Designing a nanobody against the sulfur carrier protein ThiS

A phenylalanine near the tail of ThiS, a bacterial sulfur carrier protein, is the most distinctive residue of the site this nanobody faces. Every structure here is computed rather than measured, as is every verdict on whether a replacement strengthens, weakens or preserves binding.

Target sequence: MKLVQVTVNGEARDVEEGSTVRALLESLGLGDTLVAVERNREIVPRAQHATATLSGGDRVEVVHFVGGG

Starting nanobody: QVQLVESGGGLVQPGGSLRLSCAASGFTIGSGGVHYIGWFRQAPGQGLEAVAAIDNIRDTLYYADSVKGRFTISRDNSKNTLYLQMNSLRAEDTAVYYCAAYISDEEDPSDIDEYWGQGTLVTVSS

The predicted pose of the binder on its target:
């Protein structure tokens, strides 16, 4: 298992290399929460959450319509 | 086919006003299947920010703290259009504004589909 570091909403977080955006959201307790996701300043549509993978240094913004959660 | 098309962006001086429109097609904006519909923005070099939304799950409206009292989200079901009235604009409101909708899938209503418009640029500059 290899961990890489990403930034989620400005906070560093270790994730397993090759993890998906979906897996990240589930680890944050947001698997069932409607959120918008941006990776490296590009929107990652919900349909791509299960296939879009994370790399070390990625900057991820997870945005709720109703604020924190 | 669901489509969202934003319009109404442009150049405005600080303190000015703009009204953004998001014309929806392929679904009825007031239908019970629409869970959220609202506005996001992305300023140059910045991350995505939720601006305002109609939240049909909690039966409420959402506004970012930075826009409360200045922006008003509304919809016109007869025109199938969502609006964002932006008043007292500031330089920090400069961004591309996106309309997005989260809608129950027709084939599996327990799934939520996500749709985005192309964005409309708002520039607030003297």
């Amino acid at each position: 298992m290899k961990l890489v570091q990403v930034t989620v909403n400005g906070e560093a977080r270790d994730v397993e290399e090759g993890s998906t955006v979906r897996a990240l959201l589930e680890s944050l307790g947001l698997g069932d929460t409607l959120v918008a996701v941006e990776r490296n300043r590009e929107i990652v549509p919900r349909a791509q959450h299960a296939t879009a993978t994370l790399s070390g240094g990625d900057r991820v913004e997870v945005v709720h319509f109703v604020g924190g959660g | 086919q669901v489509q969202l098309v934003e319009s109404g962006g442009g150049l405005v001086q600080p303190g000015g006003s703009l009204r953004l429109s998001c014309a929806a097609s392929g679904f009825t904006i007031g239908s019970g299947g629409v869970h959220y519909i609202g506005w996001f923005r992305q300023a140059p070099g910045q991350g995505l920010e939720a601006v305002a939304a109609i939240d049909n799950i909690r039966d409420t409206l959402y506004y970012a703290d930075s826009v409360k009292g200045r922006f008003t989200i509304s919809r016109d079901n007869s025109k199938n259009t969502l609006y964002l009235q932006m008043n007292s604009l500031r330089a920090e409101d400069t961004a591309v504004y996106y309309c997005a909708a989260y809608i129950s899938d027709e084939e599996d209503p327990s799934d939520i589909d996500e749709y985005w418009g192309q964005g409309t640029l708002v520039t607030v500059s003297s």

Residues are numbered sequentially along each chain, not by an antibody scheme. At the start, the target's Phe65 is surrounded by the binder's Tyr36, Phe40, Ala53, Tyr62 and Tyr102. The binder's CDR3 reaches target Pro45 and Arg46, while its framework hydrogen-bonds to target Glu38 and Arg41. Each variant makes one replacement in the running best, initially the starting nanobody.

Problem: Is Y36F predicted to make the nanobody a weaker binder?

Solution: No, predicted binding is about the same, and Tyr36 stays. Either ring at this CDR1 position rests against target Leu34 and Phe65, which suggests that the tyrosine hydroxyl adds little.

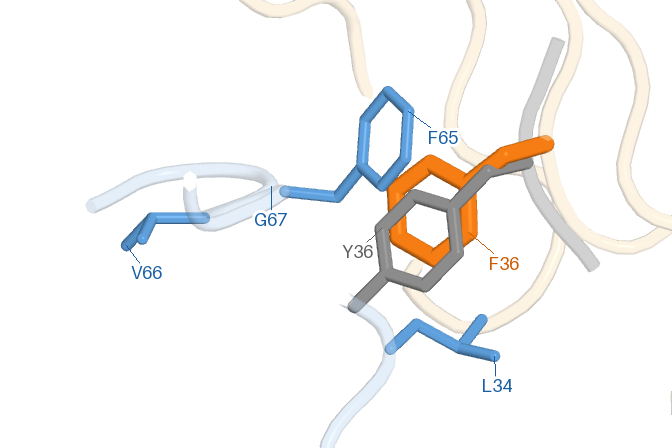
Y36F is shown with the old side chain in gray, the new one in orange, and target Leu34, Phe65, Val66 and Gly67 in blue. The close-ups each come from a single predicted structure, whose polar contacts are dashed; the discussion ignores those that don't recur across predictions.

Problem: Is Y62F an upgrade over the running best?

Solution: No, it is a predicted sideways move and is not kept. In CDR2, Tyr62 touches target Phe65 and Val66, whereas phenylalanine touches only Phe65. New contacts may compensate: binder Ala50 meets target Phe65, binder Arg58 meets target Val66, and the backbone of binder Gln46 hydrogen-bonds to target Arg41.

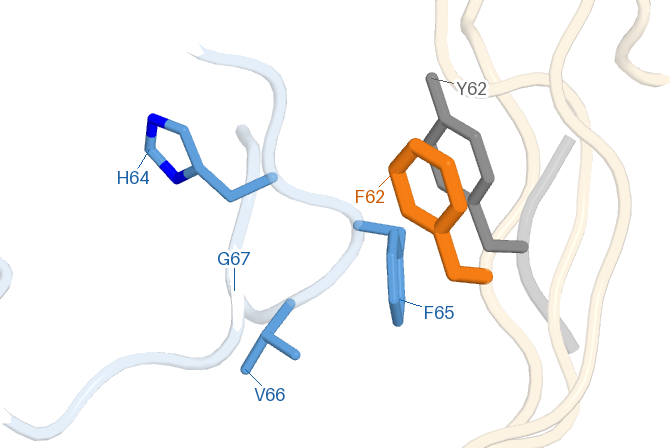
Y62F is shown with target His64, Phe65, Val66 and Gly67.

Problem: Does I57Y compromise predicted binding?

Solution: No, computed binding is roughly intact, and Ile57 stays. This CDR2 isoleucine has no stable contact with the target to lose. The tyrosine variant cannot be placed reliably, however, so its contacts are unknown.

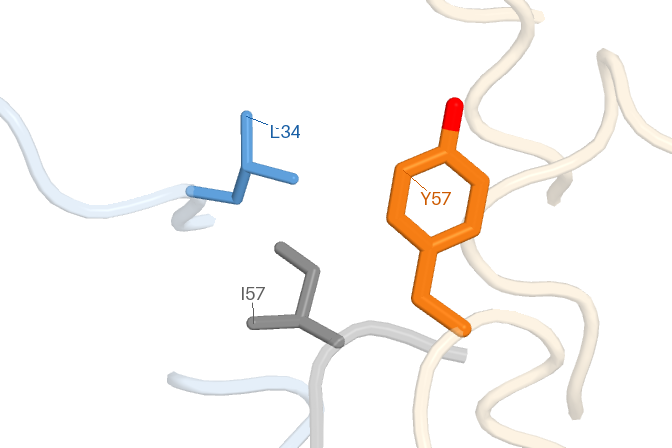
I57Y is shown with target Leu34.

Problem: In what direction, if any, would D55L move modelled binding?

Solution: Downward, by prediction, so Asp55 stays. This CDR2 aspartate only grazes target Val66, and the leucine variant has no dependable pose. The contacts do not explain the loss.

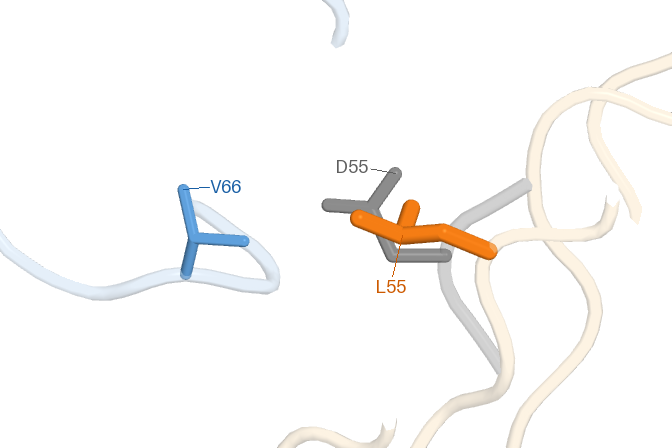
D55L is laid onto the earlier design's pose, beside target Val66.

Problem: If the G38F variant were built, would it be expected to beat the running best?

Solution: Probably not; it is predicted to fall short and is dropped. Gly38 in CDR1 lightly brushes target Phe65. The variant's placement is uncertain, but a ring where there was no side chain may crowd the space that Phe65 occupies.

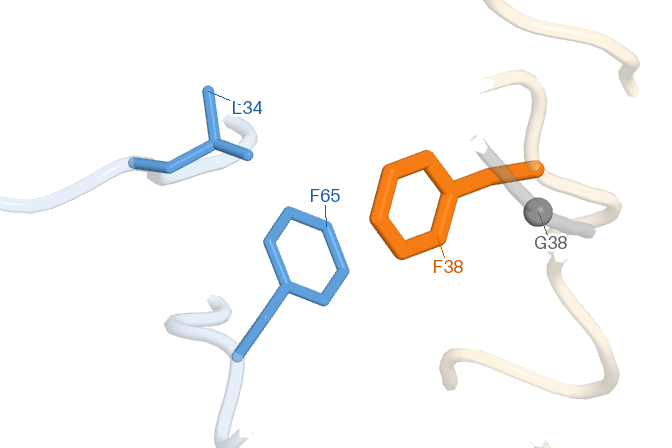
G38F is shown with target Leu34 and Phe65.

Problem: What is the computed effect of E114N on binding?

Solution: Negative, and the variant is set aside. Glu114 in CDR3 lies against target Pro45 and Arg46 and hydrogen-bonds to the Arg46 backbone, while asparagine yields no trustworthy pose. Arg46 lies at the start of a helix, where backbone NH groups typically welcome a negative charge, so losing that charge may be the cost.

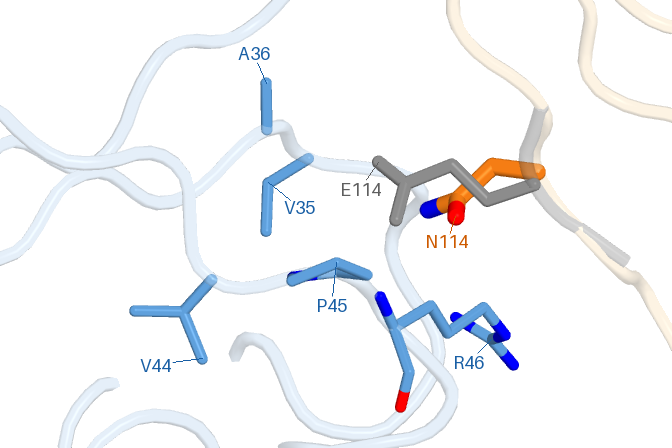
E114N is laid onto the earlier design's pose, with target Val35, Ala36, Val44, Pro45 and Arg46.

Problem: Is D55T expected to weaken binding?

Solution: Yes, predicted binding is weaker, and Asp55 stays. Its faint contact with target Val66 explains little, and the threonine variant's pose is unresolved. Since both leucine and the smaller, polar threonine fall short, the aspartate may help to shape CDR2.

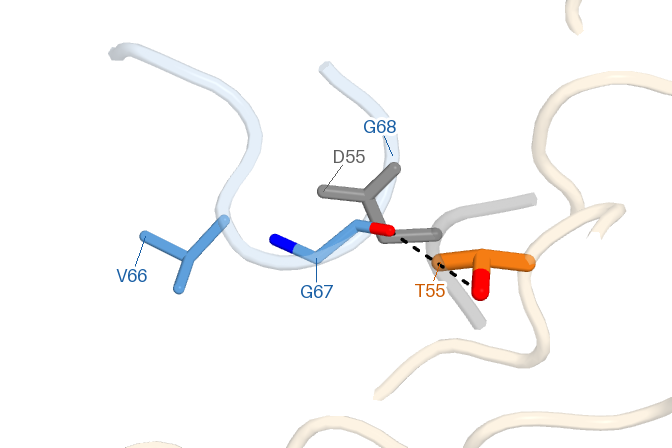
D55T is shown with target Val66, Gly67 and Gly68.

Problem: Is E114L an upgrade over the running best?

Solution: No, it is a predicted downgrade and is discarded. No reliable pose emerges. Leucine could in principle cover target Pro45, but its side chain cannot reproduce the glutamate's hydrogen bond to the target's Arg46 backbone, which again points to the carboxylate.

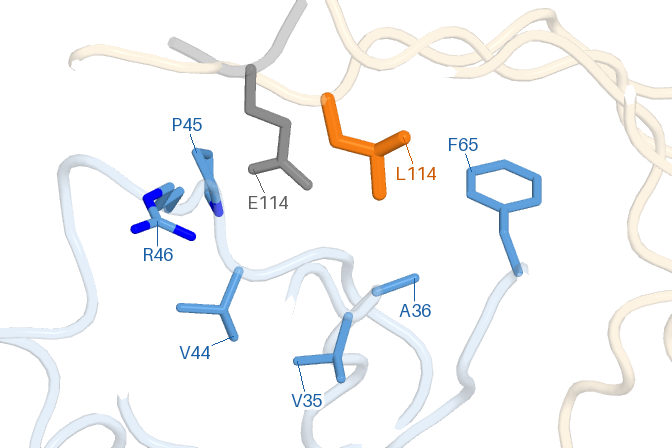
E114L is shown with target Val35, Ala36, Val44, Pro45, Arg46 and Phe65.

Problem: Does Y36E compromise modelled binding?

Solution: No, it is predicted to hold about level, and Tyr36 remains. Glutamate touches target Leu34 and Phe65 as tyrosine does, perhaps through its methylene groups. This CDR1 position apparently does not require a ring.

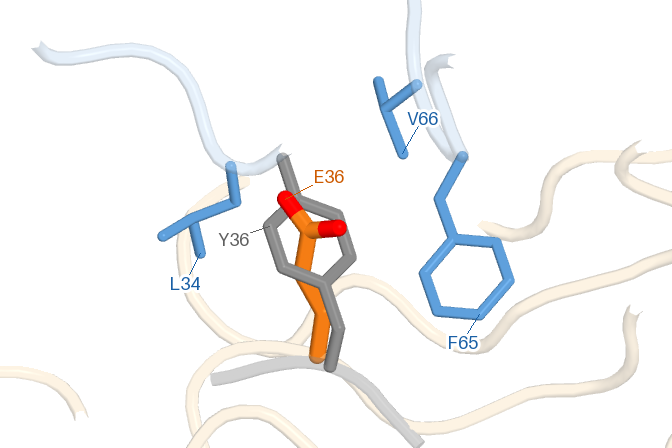
Y36E is shown with target Leu34, Phe65 and Val66.

Problem: Which way, if at all, would E114D move predicted binding?

Solution: Upward, in the computation, and this variant becomes the running best. Aspartate keeps the contact with target Pro45 and the hydrogen bond to the Arg46 backbone, though it no longer packs against Arg46. Backbone hydrogen bonds from binder Gly45 to target Arg41 and from binder Leu48 to target Glu38 also disappear, so the contacts alone do not explain the gain. The shorter side chain may hold the same charge at the helix start with less flexibility to give up.

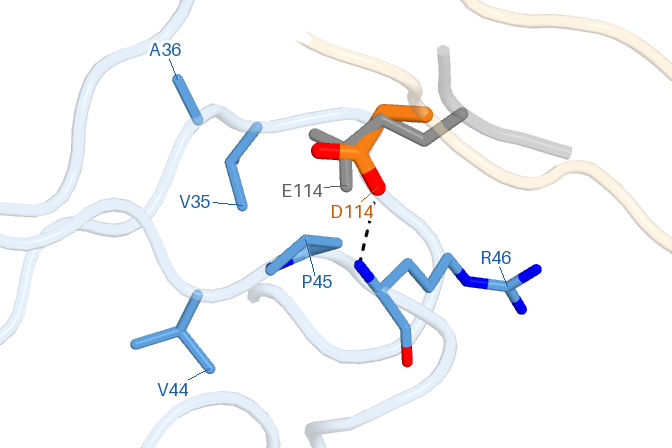
E114D is shown with target Val35, Ala36, Val44, Pro45 and Arg46.

Problem: If built, would the D55I variant be likely to beat the running best?

Solution: Probably not; its computed binding is weaker, and it is dropped. The aspartate's slight touch on target Val66 gives way to no lasting contact, and binder Tyr102 loses target Leu34. As with leucine and threonine, the cause may be an indirect effect on the binder's shape.

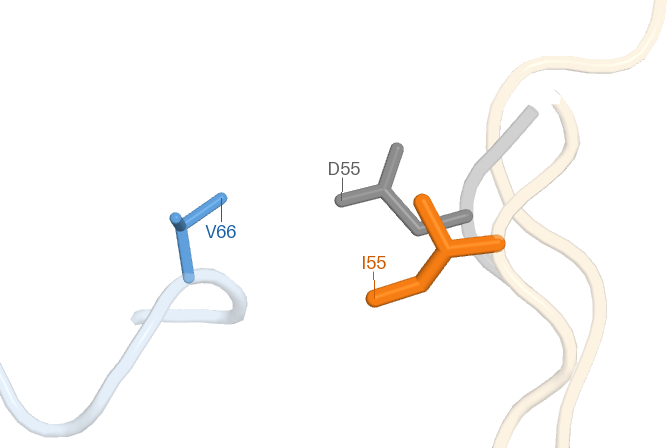
D55I is shown with target Val66.

Problem: What is the predicted effect of D114Y on binding?

Solution: Negative, by a large computed margin, so Asp114 stays. The aspartate touches target Pro45 and bonds to the Arg46 backbone, whereas the tyrosine variant cannot be positioned with confidence. A bulky, neutral ring probably suits neither the space nor the polarity there.

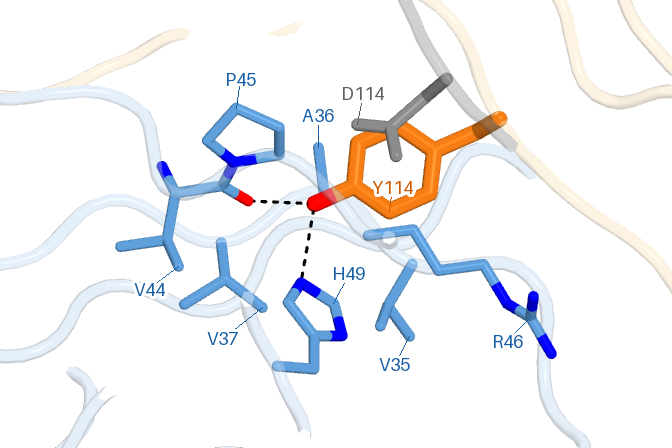
D114Y is shown with target Val35, Ala36, Val37, Val44, Pro45, Arg46 and His49.

Problem: Is Y102W predicted to make the nanobody a weaker binder?

Solution: No, a stronger one is predicted, and Y102W joins E114D in the running best. Just before the replacement, Tyr102 in CDR3 contacts target Leu34, Val35 and Phe65 and hydrogen-bonds to the Val35 backbone. Tryptophan gives up that bond but keeps the packing and extends it to target Ala36, while binder Leu48 regains its backbone hydrogen bond to target Glu38. The broader ring likely covers this nonpolar patch more fully.

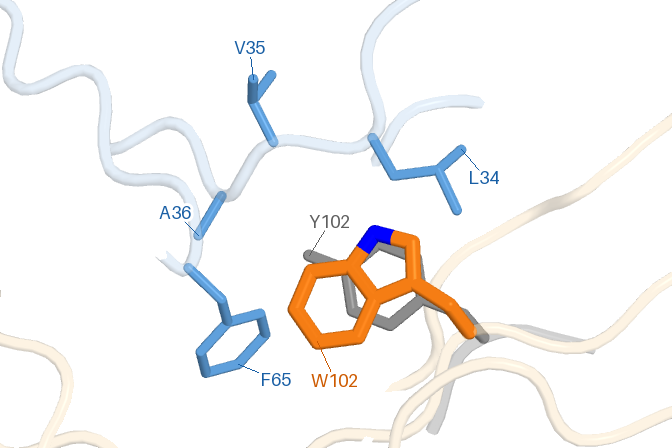
Y102W is shown with target Leu34, Val35, Ala36 and Phe65.

Problem: With binder Trp102 in place, is D114Y an upgrade?

Solution: No, it is a steep predicted downgrade and is rejected. The aspartate's hold on target Pro45 and the Arg46 backbone is again exchanged for an uncertain pose. The tryptophan apparently cannot make up for that loss.

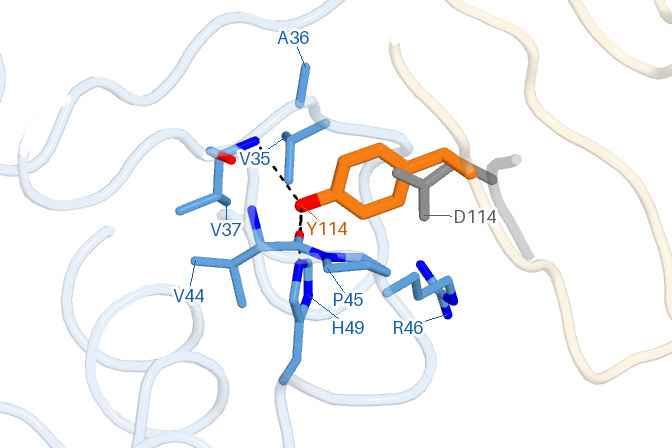
D114Y is shown with target Val35, Ala36, Val37, Val44, Pro45, Arg46 and His49.

Problem: Does Y62T compromise computed binding?

Solution: No, predicted binding is essentially intact, and Tyr62 stays. In the running best this tyrosine touches only target Phe65. Threonine touches target Val66 and Gly67 instead, and binder Gln42 stops packing against target Arg41. The exchange appears roughly even.

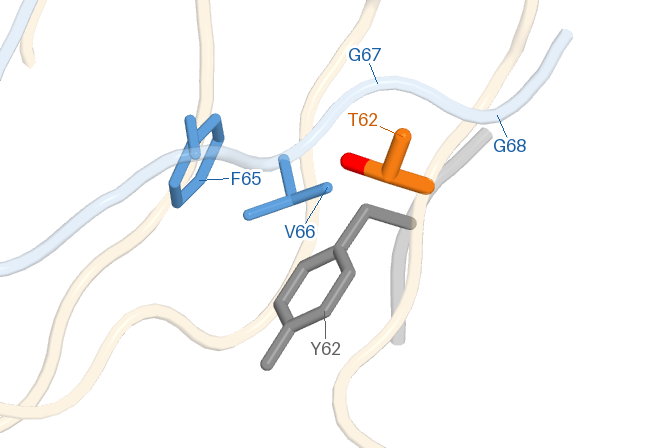
Y62T is shown with target Phe65, Val66, Gly67 and Gly68.

Problem: In what direction, if any, would Y62W move modelled binding?

Solution: It is predicted to stay put, so the running best is unchanged. Tryptophan retains target Phe65 and adds Val66, while the packing of binder Gln42 against target Arg41 is lost. With tyrosine, phenylalanine, threonine and tryptophan about equal, size seems to matter little at this CDR2 position.

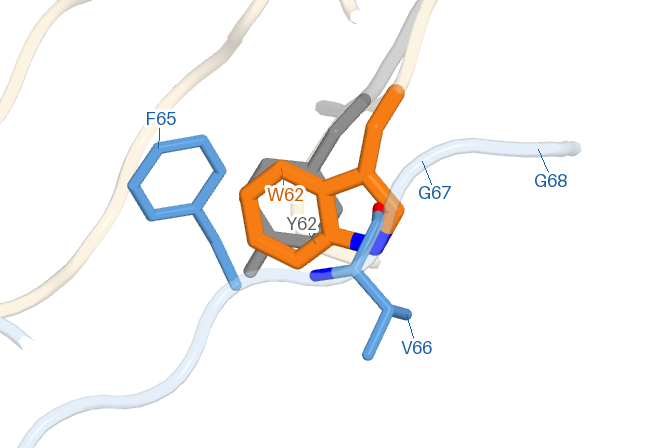
Y62W is shown with target Phe65, Val66, Gly67 and Gly68.

Problem: If the D114W variant were built, would it be expected to beat the running best?

Solution: Probably not; it is predicted to fall far short, and Asp114 stays. The carboxylate that bonds to the target's Arg46 backbone is gone, and no convincing pose is found. Every neutral residue tried here loses ground, the aromatics most, suggesting that bulk compounds the loss of charge.

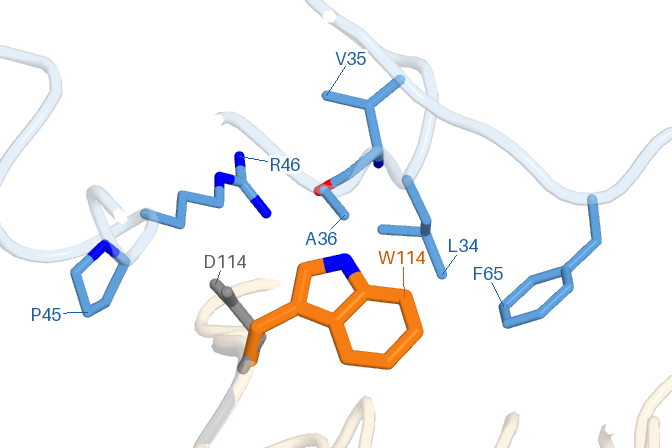
D114W is laid onto the earlier design's pose, with target Leu34, Val35, Ala36, Pro45, Arg46 and Phe65.

Problem: What is the computed effect of W102F on binding?

Solution: Negative, so Trp102 is retained. Phenylalanine keeps target Phe65 but loses Leu34, Val35 and Ala36, and binder Gln42 no longer rests against target Arg41. Having neither tryptophan's breadth nor tyrosine's hydroxyl, it seems unable to engage the whole patch.

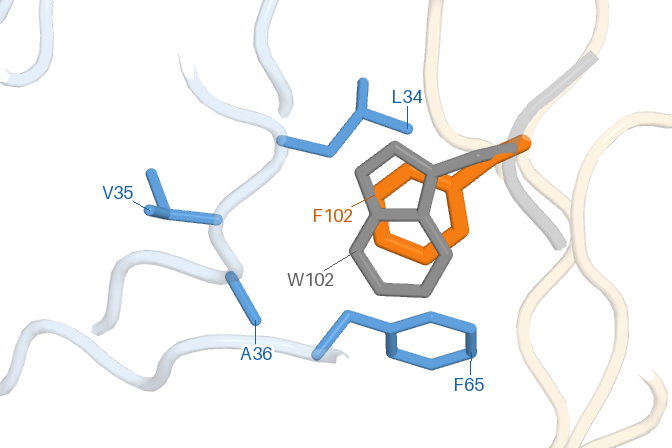
W102F is shown with target Leu34, Val35, Ala36 and Phe65.

Problem: Is A53L expected to weaken binding?

Solution: No, predicted binding is stronger, and the variant becomes the running best. Both alanine and leucine at this CDR2 position contact target Phe65. No new partner appears, so the gain plausibly comes from a larger nonpolar side chain fitting more closely against the same ring.

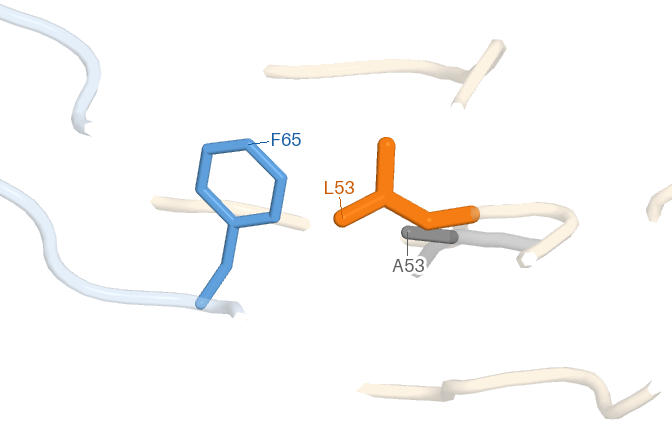
A53L is shown with target Phe65.

The best design overall carries A53L, Y102W and E114D. It is predicted to bind far better than the starting nanobody, and its interface is modelled with confidence.

Final nanobody: QVQLVESGGGLVQPGGSLRLSCAASGFTIGSGGVHYIGWFRQAPGQGLEAVALIDNIRDTLYYADSVKGRFTISRDNSKNTLYLQMNSLRAEDTAVYYCAAWISDEEDPSDIDDYWGQGTLVTVSS

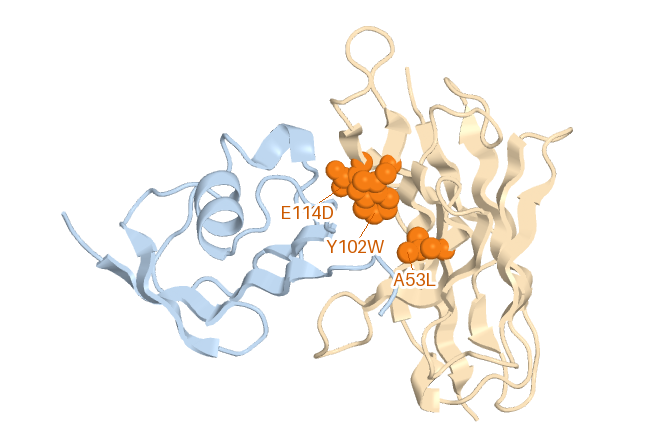
The whole final complex is shown with the target in pale blue, the binder in pale orange, and the side chains that differ from the start as orange spheres.

The predictions favor a binder that gives this target close nonpolar cover and a well-placed negative charge. Leucine is preferred to alanine at binder position 53, against target Phe65. Tryptophan is the best ring tried at 102, where it spans target Leu34, Ala36 and Phe65. At 114 the preference is for a short acid that touches target Pro45 and hydrogen-bonds to the Arg46 backbone, with aspartate ahead of glutamate.

Other contacts in the final model come from positions that are never varied, so their contribution is untested. Binder Asp111 and Asp113 form salt bridges with target Arg46. Binder Phe40, Leu48, Tyr98 and Trp116 together cover target Ala36, Ile43, Pro45, Val63 and Phe65, and framework hydrogen bonds reach target Glu38 and Arg41.

Binder positions 36, 57 and 62 accept the replacements tried with little predicted change. The predictions argue against phenylalanine in place of Gly38, against leucine, threonine or isoleucine in place of Asp55, and against shrinking Trp102 to phenylalanine. Above all, they favor keeping neutral side chains, especially large aromatic ones, out of position 114.